# Reading an antibody interface on CD209 antigen-like protein E

The target is CD209 antigen-like protein E from Percomorphaceae, possibly a single domain of it: MSCYFKSTERKIWPESKADCQSRGANLVIINNKEEQEFIELNMRGESWIGLTASYKSKTGEHEWEWMDGSPLTEAFWAPGQQDPVHGFSAVCCEIKGKWTRSQSSISKTWICEKLFLTDDIRKIKISE

The starting binder is an antibody Fv: VH: EVQLLESGGGLVQPGGSLRLSCAASGFTLKNPPVMWVRQAPGKGLEWVSSISKYKSRLFYADTVKGRFTISRDNSKNTLYLQMNSLRAEDTAVYYCARWGDDDDDDTEYWGQGTLVTVSS VL: QSALTQPASVSGSPGQSITISCTGTSSDLGEHSYASWYQQHPGKAPKLMIYDNNNRPSGVSNRFSGSKSGNTASLTISGLQAEDEADYYCSSVGSDNKEVFGTGTKVTVL

Predicted complex (target, then binder):
């Protein structure tokens, strides 16, 4: 179902998003425990994922939102990291693979995900 | 039918106080995001203060912080703005605004405004 | 806090499309901030036309559309009509959770 790519370069979150999109992918969306465990095992280090805090007019608050616009449901936050903060995006996978939040202006490696119509075969590609 | 009605505006001297009210009718009892926006005569829109939906966080423009207090009474469906230490530059029409109550009501409603004039 | 920058005026003929720009900074109109657009006729309250960059509230014509790229938001009015003549304001919520309005654009229908 998904193919994953972890960068060797470091970029701020908006530039990481743009790089994934230039490859026909998005920053990774982690929807379930199986996907989290796969990322945690295979893509260690502090990397940007596709979850960002954005202001929502209908609530008047910043809310976590995935790259596809879907709301956050199942989450894997490190303790005390789950509150959305303006200018912050989610980072995986340093503290037992849990998510932390960081200012989106900080450069980090990032993880892209591209969905395929094939069976649930997951692949990893590390850029040079 | 939904309606917002502001009241409490008027003429006041510098250093005086006013309390604005914004009564909502036709809405159910929920905590939508709400705000006050003002417009000086012949000028553009200026955000004054707001309350967020879930955490009811209070926010204020720098120009009013410490002088104005936003509040709401959900049992009366009414939003308030307590304005203290008024200055001439606070002269404006004050609008209240709030979102509809649920996902079916994808509209932000505005009152007609109430004029506050601060002059010596 | 600086207001978001809009052109003072934009004009078009009936049936044309026009676009109003709204430019801010990374802290007030960047990646984590979404733009809204308001229409205001003389003597009337503002009306929300677009929220969260590109969503239309119920009852707003699909002739109105919004977009944002970088620190610039845009409102496009297609099929321009006489009743579209009004003042238009953009807004956003910045890094300090404070809302900021644009300088306003007067739209004239020729």
């Amino acid at each position: 179902m998904s193919c994953y790519f972890k960068s060797t370069e470091r970029k701020i979150w908006p530039e990481s998003k743009a790089d994934c999109q230039s490859r026909g992918a998005n920053l990774v969306i982690i929807n379930n425990k199986e996907e989290q465990e796969f990322i945690e095992l295979n893509m260690r280090g502090e990397s940007w994922i596709g979850l960002t805090a954005s202001y929502k007019s209908k609530t008047g608050e910043h809310e976590w939102e995935w790259m596809d616009g879907s709301p956050l449901t199942e989450a894997f936050w490190a303790p005390g990291q789950q509150d959305p903060v303006h200018g912050f995006s989610a980072v995986c996978c340093e503290i037992k693979g849990k998510w932390t939040r960081s200012q989106s202006s900080i450069s980090k490696t990032w993880i892209c995900e591209k969905l395929f119509l094939t069976d649930d075969i997951r692949k990893i590609k590390i850029s040079e | 039918e939904v309606q917002l009605l502001e009241s409490g505006g008027g003429l006041v001297q510098p250093g005086g106080s006013l309390r604005l009210s914004c009564a909502a009718s036709g809405f159910t009892l929920k905590n939508p995001p709400v705000m006050w926006v003002r417009q000086a005569p012949g000028k553009g829109l200026e955000w004054v203060s707001s309350i967020s939906k879930y955490k009811s966080r209070l926010f204020y423009a720098d120009t009013v912080k410490g002088r104005f207090t936003i509040s709401r009474d959900n049992s009366k469906n009414t939003l308030y703005l307590q304005m203290n230490s008024l200055r001439a530059e606070d002269t404006a029409v004050y609008y209240c605004a709030r979102w509809g109550d649920d996902d079916d009501d994808d509209t932000e409603y505005w009152g007609q405004g109430t004029l506050v004039t601060v002059s010596s | 806090q600086s207001a978001l920058t809009q052109p003072a005026s934009v004009s078009g003929s009936p049936g044309q499309s026009i676009t109003i720009s709204c430019t801010g900074t990374s802290s007030d109109l960047g990646e984590h901030s979404y733009a809204s657009w308001y229409q205001q006729h003389p003597g009337k309250a503002p009306k929300l036309m677009i929220y969260d960059n590109n969503n239309r509230p119920s009852g707003v014509s699909n002739r109105f559309s919004g977009s944002k790229s970088g620190n610039t938001a845009s409102l496009t009015i297609s099929g321009l009509q006489a009743e579209d003549e009004a003042d238009y304001y953009c807004s956003s919520v910045g890094s300090d959770n404070k809302e900021v309005f644009g300088t306003g654009t007067k739209v004239t229908v020729l």

The site centers on target residues Thr52 to His62, flanked by the Asp83 to Ser89 loop, Ser104, and helical Trp13, Pro14 and Lys17. Binder residues carry HC (heavy chain) or LC (light chain), while unprefixed residues belong to the target. Numbering is sequential along each chain.

Every structure and outcome here comes from computation, with nothing measured at the bench. Each candidate is built on the best design so far, the parent, and compared with it.

## 1. Would HC Tyr54→Phe, HC Asp106→Tyr and LC Gly94→Asp be a gain or a loss?

A large predicted loss. In the parent, HC Tyr54 rests on Thr59, HC Asp106 forms a salt bridge with Lys58, and the LC Gly94 backbone hydrogen-bonds to His86. The candidate has no reliable placement on the target. Losing the charge pair or the flexible glycine could matter, but the effects can't be separated.

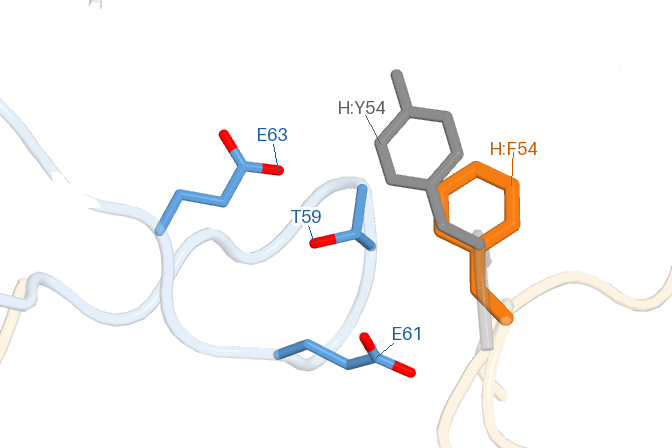
HC Tyr54→Phe near Thr59, Glu61 and Glu63, with the old side chain gray, the new one orange and target residues blue. Only one of the repeated predictions is pictured each time, with dashes for its possible hydrogen bonds; the description keeps to bonds found in a majority of the models.

## 2. Is LC Val93→Leu predicted to be the better binder?

No, it is predicted to be far worse. LC Val93, in CDR-L3, packs against Tyr55, and with leucine no convincing complex emerges. Both are hydrophobic, so shape is the likely issue: the longer leucine may not fit where compact valine does.

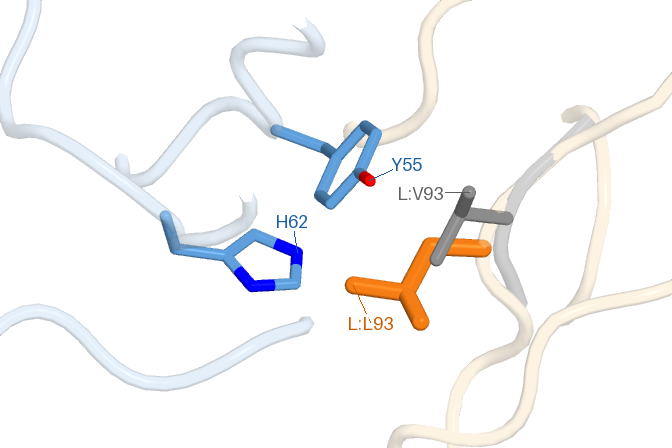
LC Val93→Leu beside Tyr55 and His62.

## 3. LC Tyr34→Ile with LC Ser95→Glu: good idea or bad idea?

Good idea, as predicted affinity rises. LC Tyr34 lay against Ser54 and Lys56 and hydrogen-bonded to Glu65, whereas isoleucine offers a nonpolar surface to Tyr55. LC Ser95 bonded to His86 through its backbone, and the longer glutamate reaches Ser89 for packing and a hydrogen bond.

Nearby, LC His32 gives up bonds to Ala53 and Tyr55 but meets Trp13, and LC Asn97 picks up Tyr55 and the Gly60 backbone. Either substitution could drive the gain, and both carry forward.

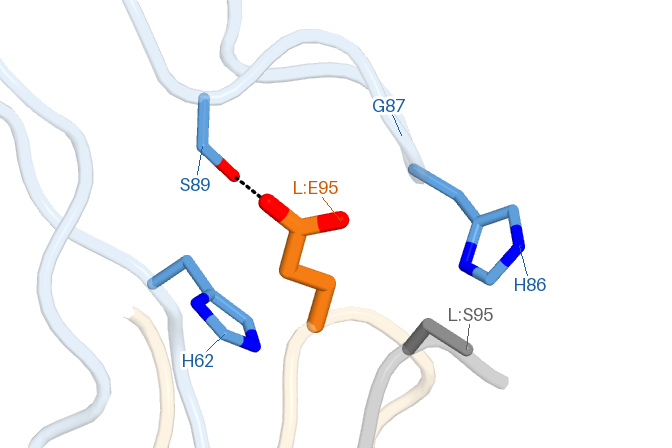
LC Ser95→Glu among His62, His86, Gly87 and Ser89.

## 4. How does a candidate with LC His32→Ser, LC Ile34→Tyr and LC Glu95→Ser compare?

It is predicted to bind much more weakly. The two reversions restore their original contacts, giving up the packing of LC Ile34 on Tyr55 and LC Glu95 on Ser89. LC Ser32 makes a backbone bond to Tyr55 but loses the histidine's reach to Trp13, Ser89 and Ser104. Thinner coverage of that patch may contribute.

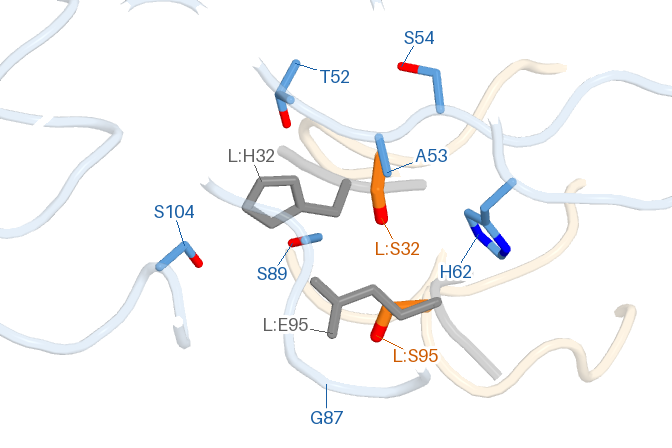
LC His32→Ser and LC Glu95→Ser near Thr52, Ala53, Gly87, Ser89 and Ser104.

## 5. Does binding get worse or better with LC His32→Phe?

Better, according to the prediction. This CDR-L1 position gives up its hydrogen bond to Ser104, keeps its packing on Trp13, Ser89 and Ser104, and adds Thr52. The patch appears to value a nonpolar aromatic ring above that polar bond. LC Phe32 joins the parent.

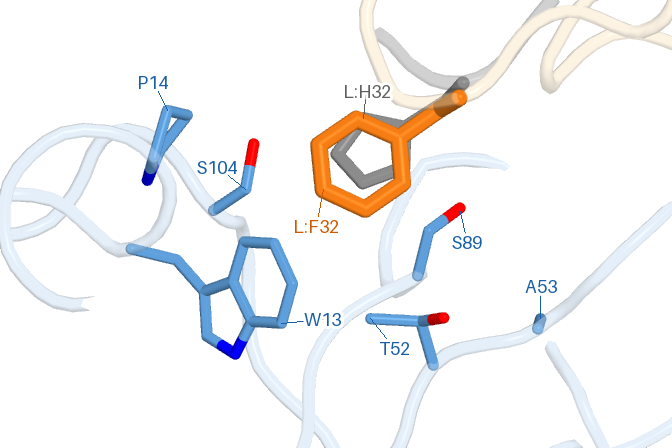
LC His32→Phe among Trp13, Thr52, Ser89 and Ser104.

## 6. Should HC Ser52→Asn and HC Asp106→Tyr go into affinity maturation?

No, together they sharply undermine predicted binding, and the complex becomes uncertain. HC Ser52, in CDR-H2, sits against Gly60 and Glu61 and hydrogen-bonds to the latter. Asparagine may be too bulky there, while HC Tyr106 cannot form the salt bridge with Lys58. Either could be responsible.

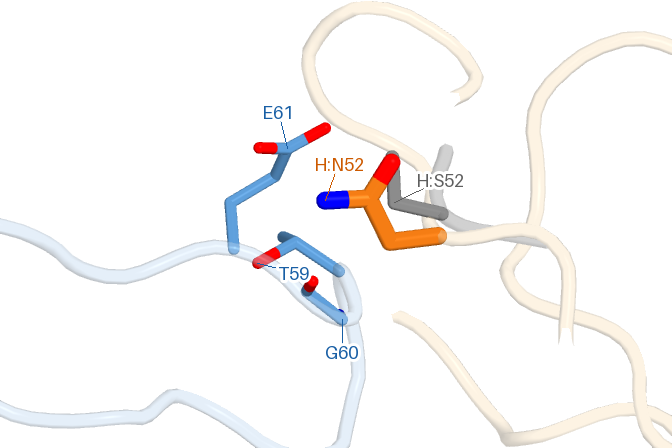
HC Ser52→Asn near Thr59, Gly60 and Glu61, with the candidate laid onto the parent's pose.

## 7. Would HC Tyr54→His be a gain or a loss?

Neither, in the prediction. Both rings pack on Thr59 and Glu61, and the bond to Glu61 comes from the binder's backbone, so it survives. The tyrosine hydroxyl seems dispensable, though the parent keeps it.

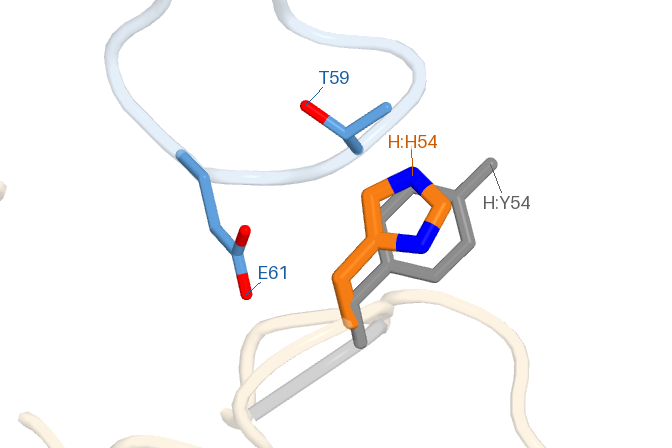
HC Tyr54→His beside Thr59 and Glu61.

## 8. Is LC Glu95→Ser predicted to be the better binder?

No, it is predicted to be much worse. Serine keeps the backbone bond that LC Glu95 now makes to His86 and packs there, but loses Ser89. LC Phe32 also slips off Thr52 and Ser89, and LC Glu31 off Trp13. A new backbone bond from HC Asp103 to Lys58 does not make up the difference.

This substitution isolates the glutamate's value. Its reach to Ser89 probably helps seat neighboring CDR-L1 as well.

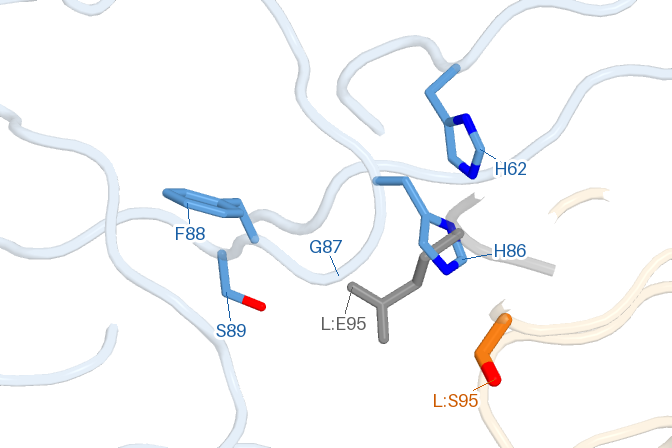
LC Glu95→Ser near His86, Gly87, Phe88 and Ser89.

## 9. HC Lys53→Tyr with LC Asn97→Lys: good idea or bad idea?

Bad idea: predicted binding drops steeply, with no dependable pose. HC Lys53 packs on Thr59 and pairs with its backbone. LC Asn97 touches Tyr55 and hydrogen-bonds to His62 and the Gly60 backbone. A long, charged lysine may be a poor replacement for that short amide, but the HC substitution could equally be at fault.

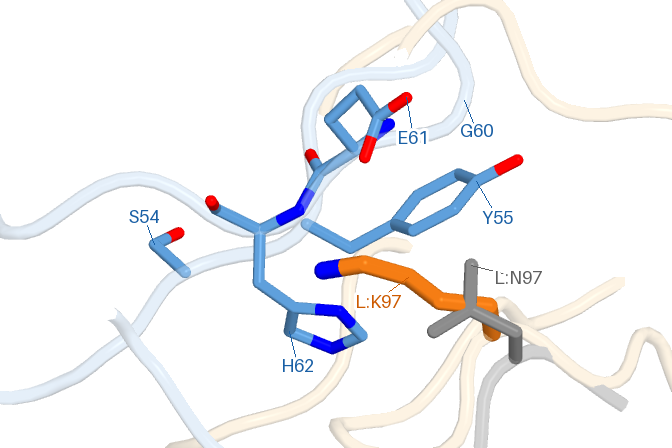
LC Asn97→Lys near Tyr55, Gly60 and His62, with the candidate laid onto the parent's pose.

## 10. How does LC Glu31→Gln compare with the parent?

It is predicted to bind about as well. The salt bridge to Lys17 becomes a neutral hydrogen bond, and packing on Trp13 remains. Negative charge seems unnecessary at this CDR-L1 position. The parent stays as it is.

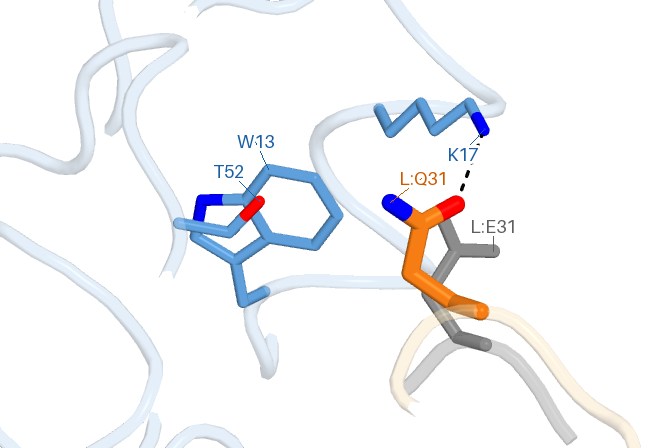
LC Glu31→Gln near Trp13, Lys17 and Thr52.

## 11. Does binding get worse or better with HC Tyr54→Trp, LC Ile34→Leu and LC Asn97→Arg?

Worse, by the prediction. HC Trp54 repeats the tyrosine's contacts, but LC Leu34 shifts from Tyr55 to Ser54 and Lys56. LC Arg97 holds His62 while losing Tyr55 and Gly60. Despite a new salt bridge from HC Lys55 to Asp83, the candidate falls behind, plausibly because Tyr55 is less well enclosed.

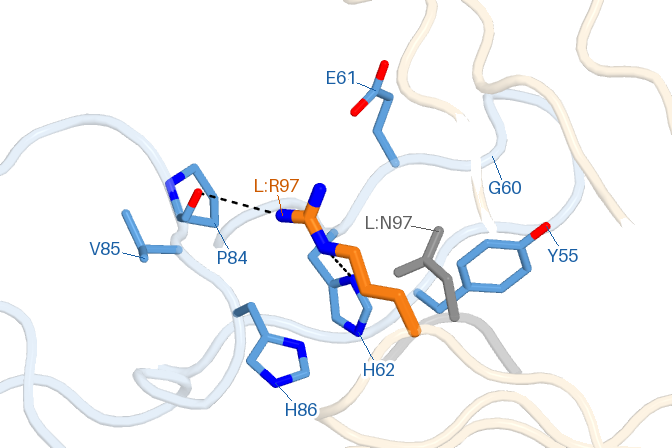
LC Asn97→Arg near Tyr55, Gly60, His62 and His86.

## 12. Should HC Ser56→Val and HC Asp106→Gly go into affinity maturation?

No, predicted binding suffers badly and no clear docking remains. HC Ser56 only grazes Glu61, while glycine strips CDR-H3 of its salt bridge to Lys58. Every candidate so far that replaces HC Asp106 fares badly, which suggests the charge matters, though it never changes alone.

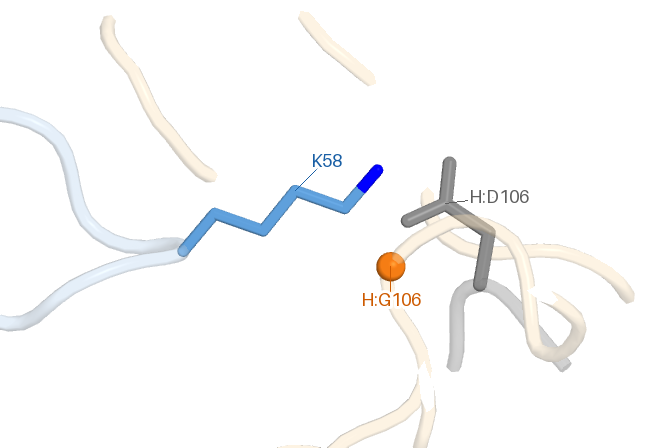
HC Asp106→Gly beside Lys58.

## 13. Would HC Ser52→Glu and LC Glu31→Asp be a gain or a loss?

A heavy predicted loss, without a trustworthy structure. HC Glu52 would replace a hydroxyl bonded to Glu61 with a larger group of the same charge as that partner, inviting repulsion. LC Asp31 keeps its charge but has less reach toward Trp13 and Lys17. Neither effect is isolated.

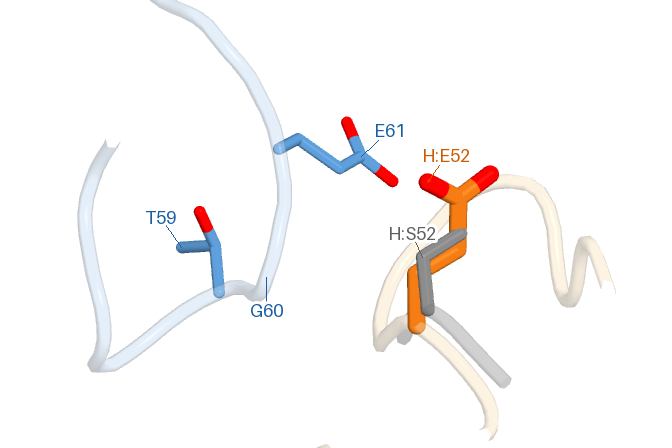
HC Ser52→Glu near Thr59, Gly60 and Glu61.

## 14. Is HC Ser52→Ala with LC Val93→Leu predicted to be the better binder?

No, it is predicted to be far worse, and its placement is unresolved. Alanine removes the hydroxyl that bonds to Glu61. However, LC Leu93 alone already unsettles the complex in candidate 2, so this says little about the alanine.

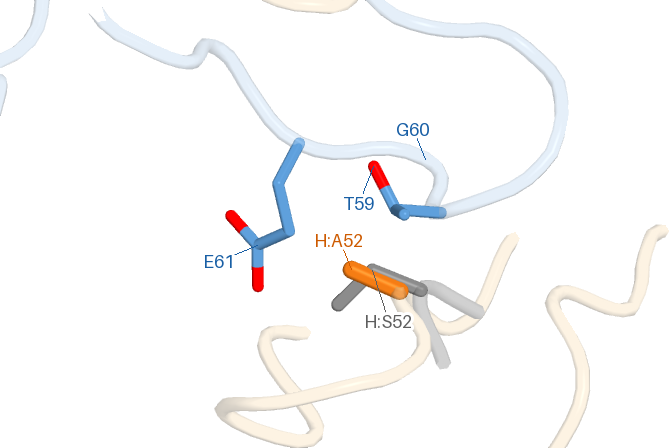
HC Ser52→Ala near Thr59, Gly60 and Glu61.

## 15. HC Pro33→Phe, HC Ser52→Thr and LC Glu31→Phe: good idea or bad idea?

Good idea, with a rise in predicted affinity. In CDR-H1, HC Phe33 extends the proline's packing on Lys58 and Thr59 to Ser57 and Gly60. HC Thr52 retains a hydroxyl and the bond to Glu61. LC Phe31 surrenders the Lys17 salt bridge but packs on Trp13, Lys17 and Thr52, and LC Glu95 gains a backbone bond to Gly87.

Broader aromatic packing is a reasonable explanation, though the credit can't be divided. All three carry forward.

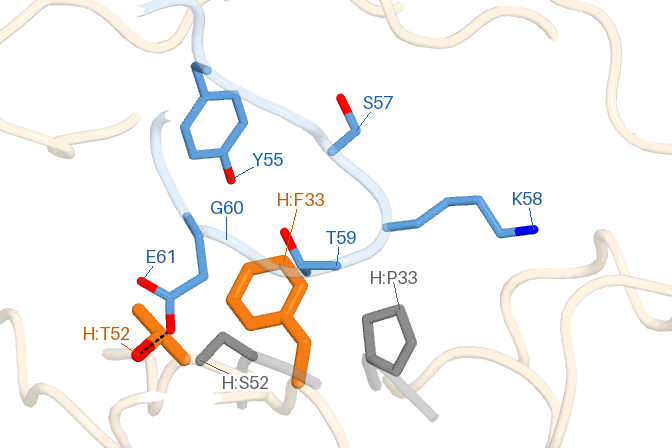
HC Pro33→Phe and HC Ser52→Thr along Ser57, Lys58, Thr59, Gly60 and Glu61.

## 16. How does a candidate with HC Lys55→Leu, HC Asp102→Glu and LC Asn97→Phe compare?

It is predicted to bind more weakly. HC Leu55 preserves the contacts with Glu61, and HC Glu102, like the aspartate, only brushes Lys58. LC Phe97 packs on Tyr55 and His62 but cannot make the asparagine's hydrogen bonds.

The salt bridge from HC Asp106 to Lys58 also disappears, along with the HC Phe59 contact on His86 and the LC Glu95 bond to Gly87. These losses may explain the decline.

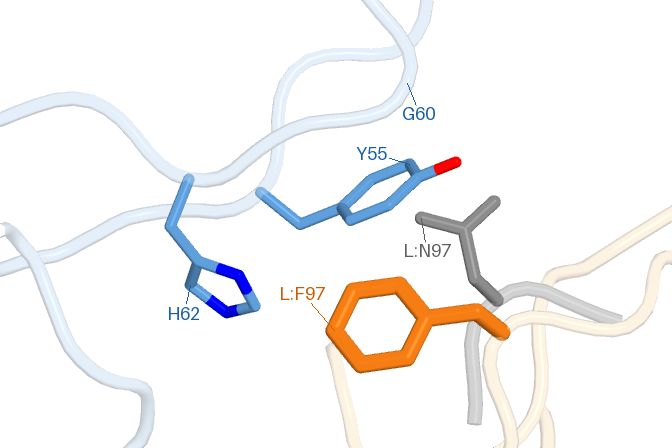
LC Asn97→Phe near Tyr55, Gly60 and His62, with the parent laid onto the candidate's pose.

## What this target wants from a binder

The best design is candidate 15: VH: EVQLLESGGGLVQPGGSLRLSCAASGFTLKNPFVMWVRQAPGKGLEWVSSITKYKSRLFYADTVKGRFTISRDNSKNTLYLQMNSLRAEDTAVYYCARWGDDDDDDTEYWGQGTLVTVSS VL: QSALTQPASVSGSPGQSITISCTGTSSDLGFFSIASWYQQHPGKAPKLMIYDNNNRPSGVSNRFSGSKSGNTASLTISGLQAEDEADYYCSSVGEDNKEVFGTGTKVTVL

It carries HC Pro33→Phe and HC Ser52→Thr, plus LC Glu31→Phe, LC His32→Phe, LC Tyr34→Ile and LC Ser95→Glu. It is predicted to bind far better than the start, with a confidently modelled interface.

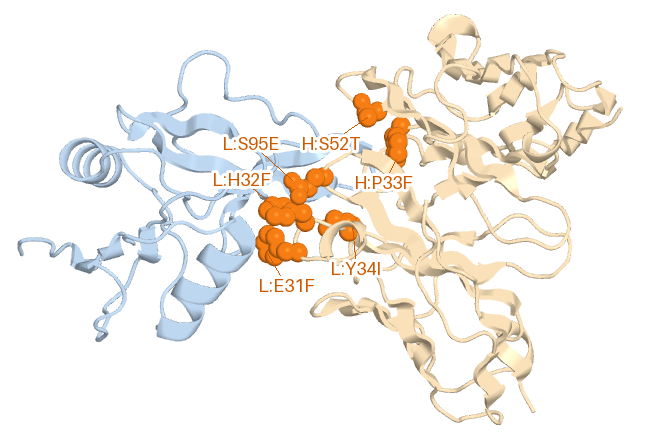
The final complex, with the target pale blue, the binder pale orange and side chains that differ from the start as orange spheres.

The clearest preferences in the predictions come from single substitutions: phenylalanine at LC 32 against the Trp13 patch, glutamate at LC 95 reaching Ser89, and compact valine at LC 93 against Tyr55. LC 31 can do without its charge, and HC 54 accepts histidine as readily as tyrosine.

With less certainty, because they come from combinations, the predictions favor aromatic rings at LC 31 and HC 33, and isoleucine at LC 34 beside Tyr55. They also favor polar partners along the target's central stretch: a small hydroxyl at HC 52 for Glu61, aspartate at HC 106 for Lys58, and asparagine at LC 97 for Gly60 and His62. HC Trp99, LC Tyr51 and LC Asp52 hold Ser57 and are never varied.

The predictions argue against leucine at LC 93 and serine at LC 95. More tentatively, they discourage removing the HC 106 acid, putting a larger amide or acid at HC 52, or placing a long or bulky side chain at LC 97.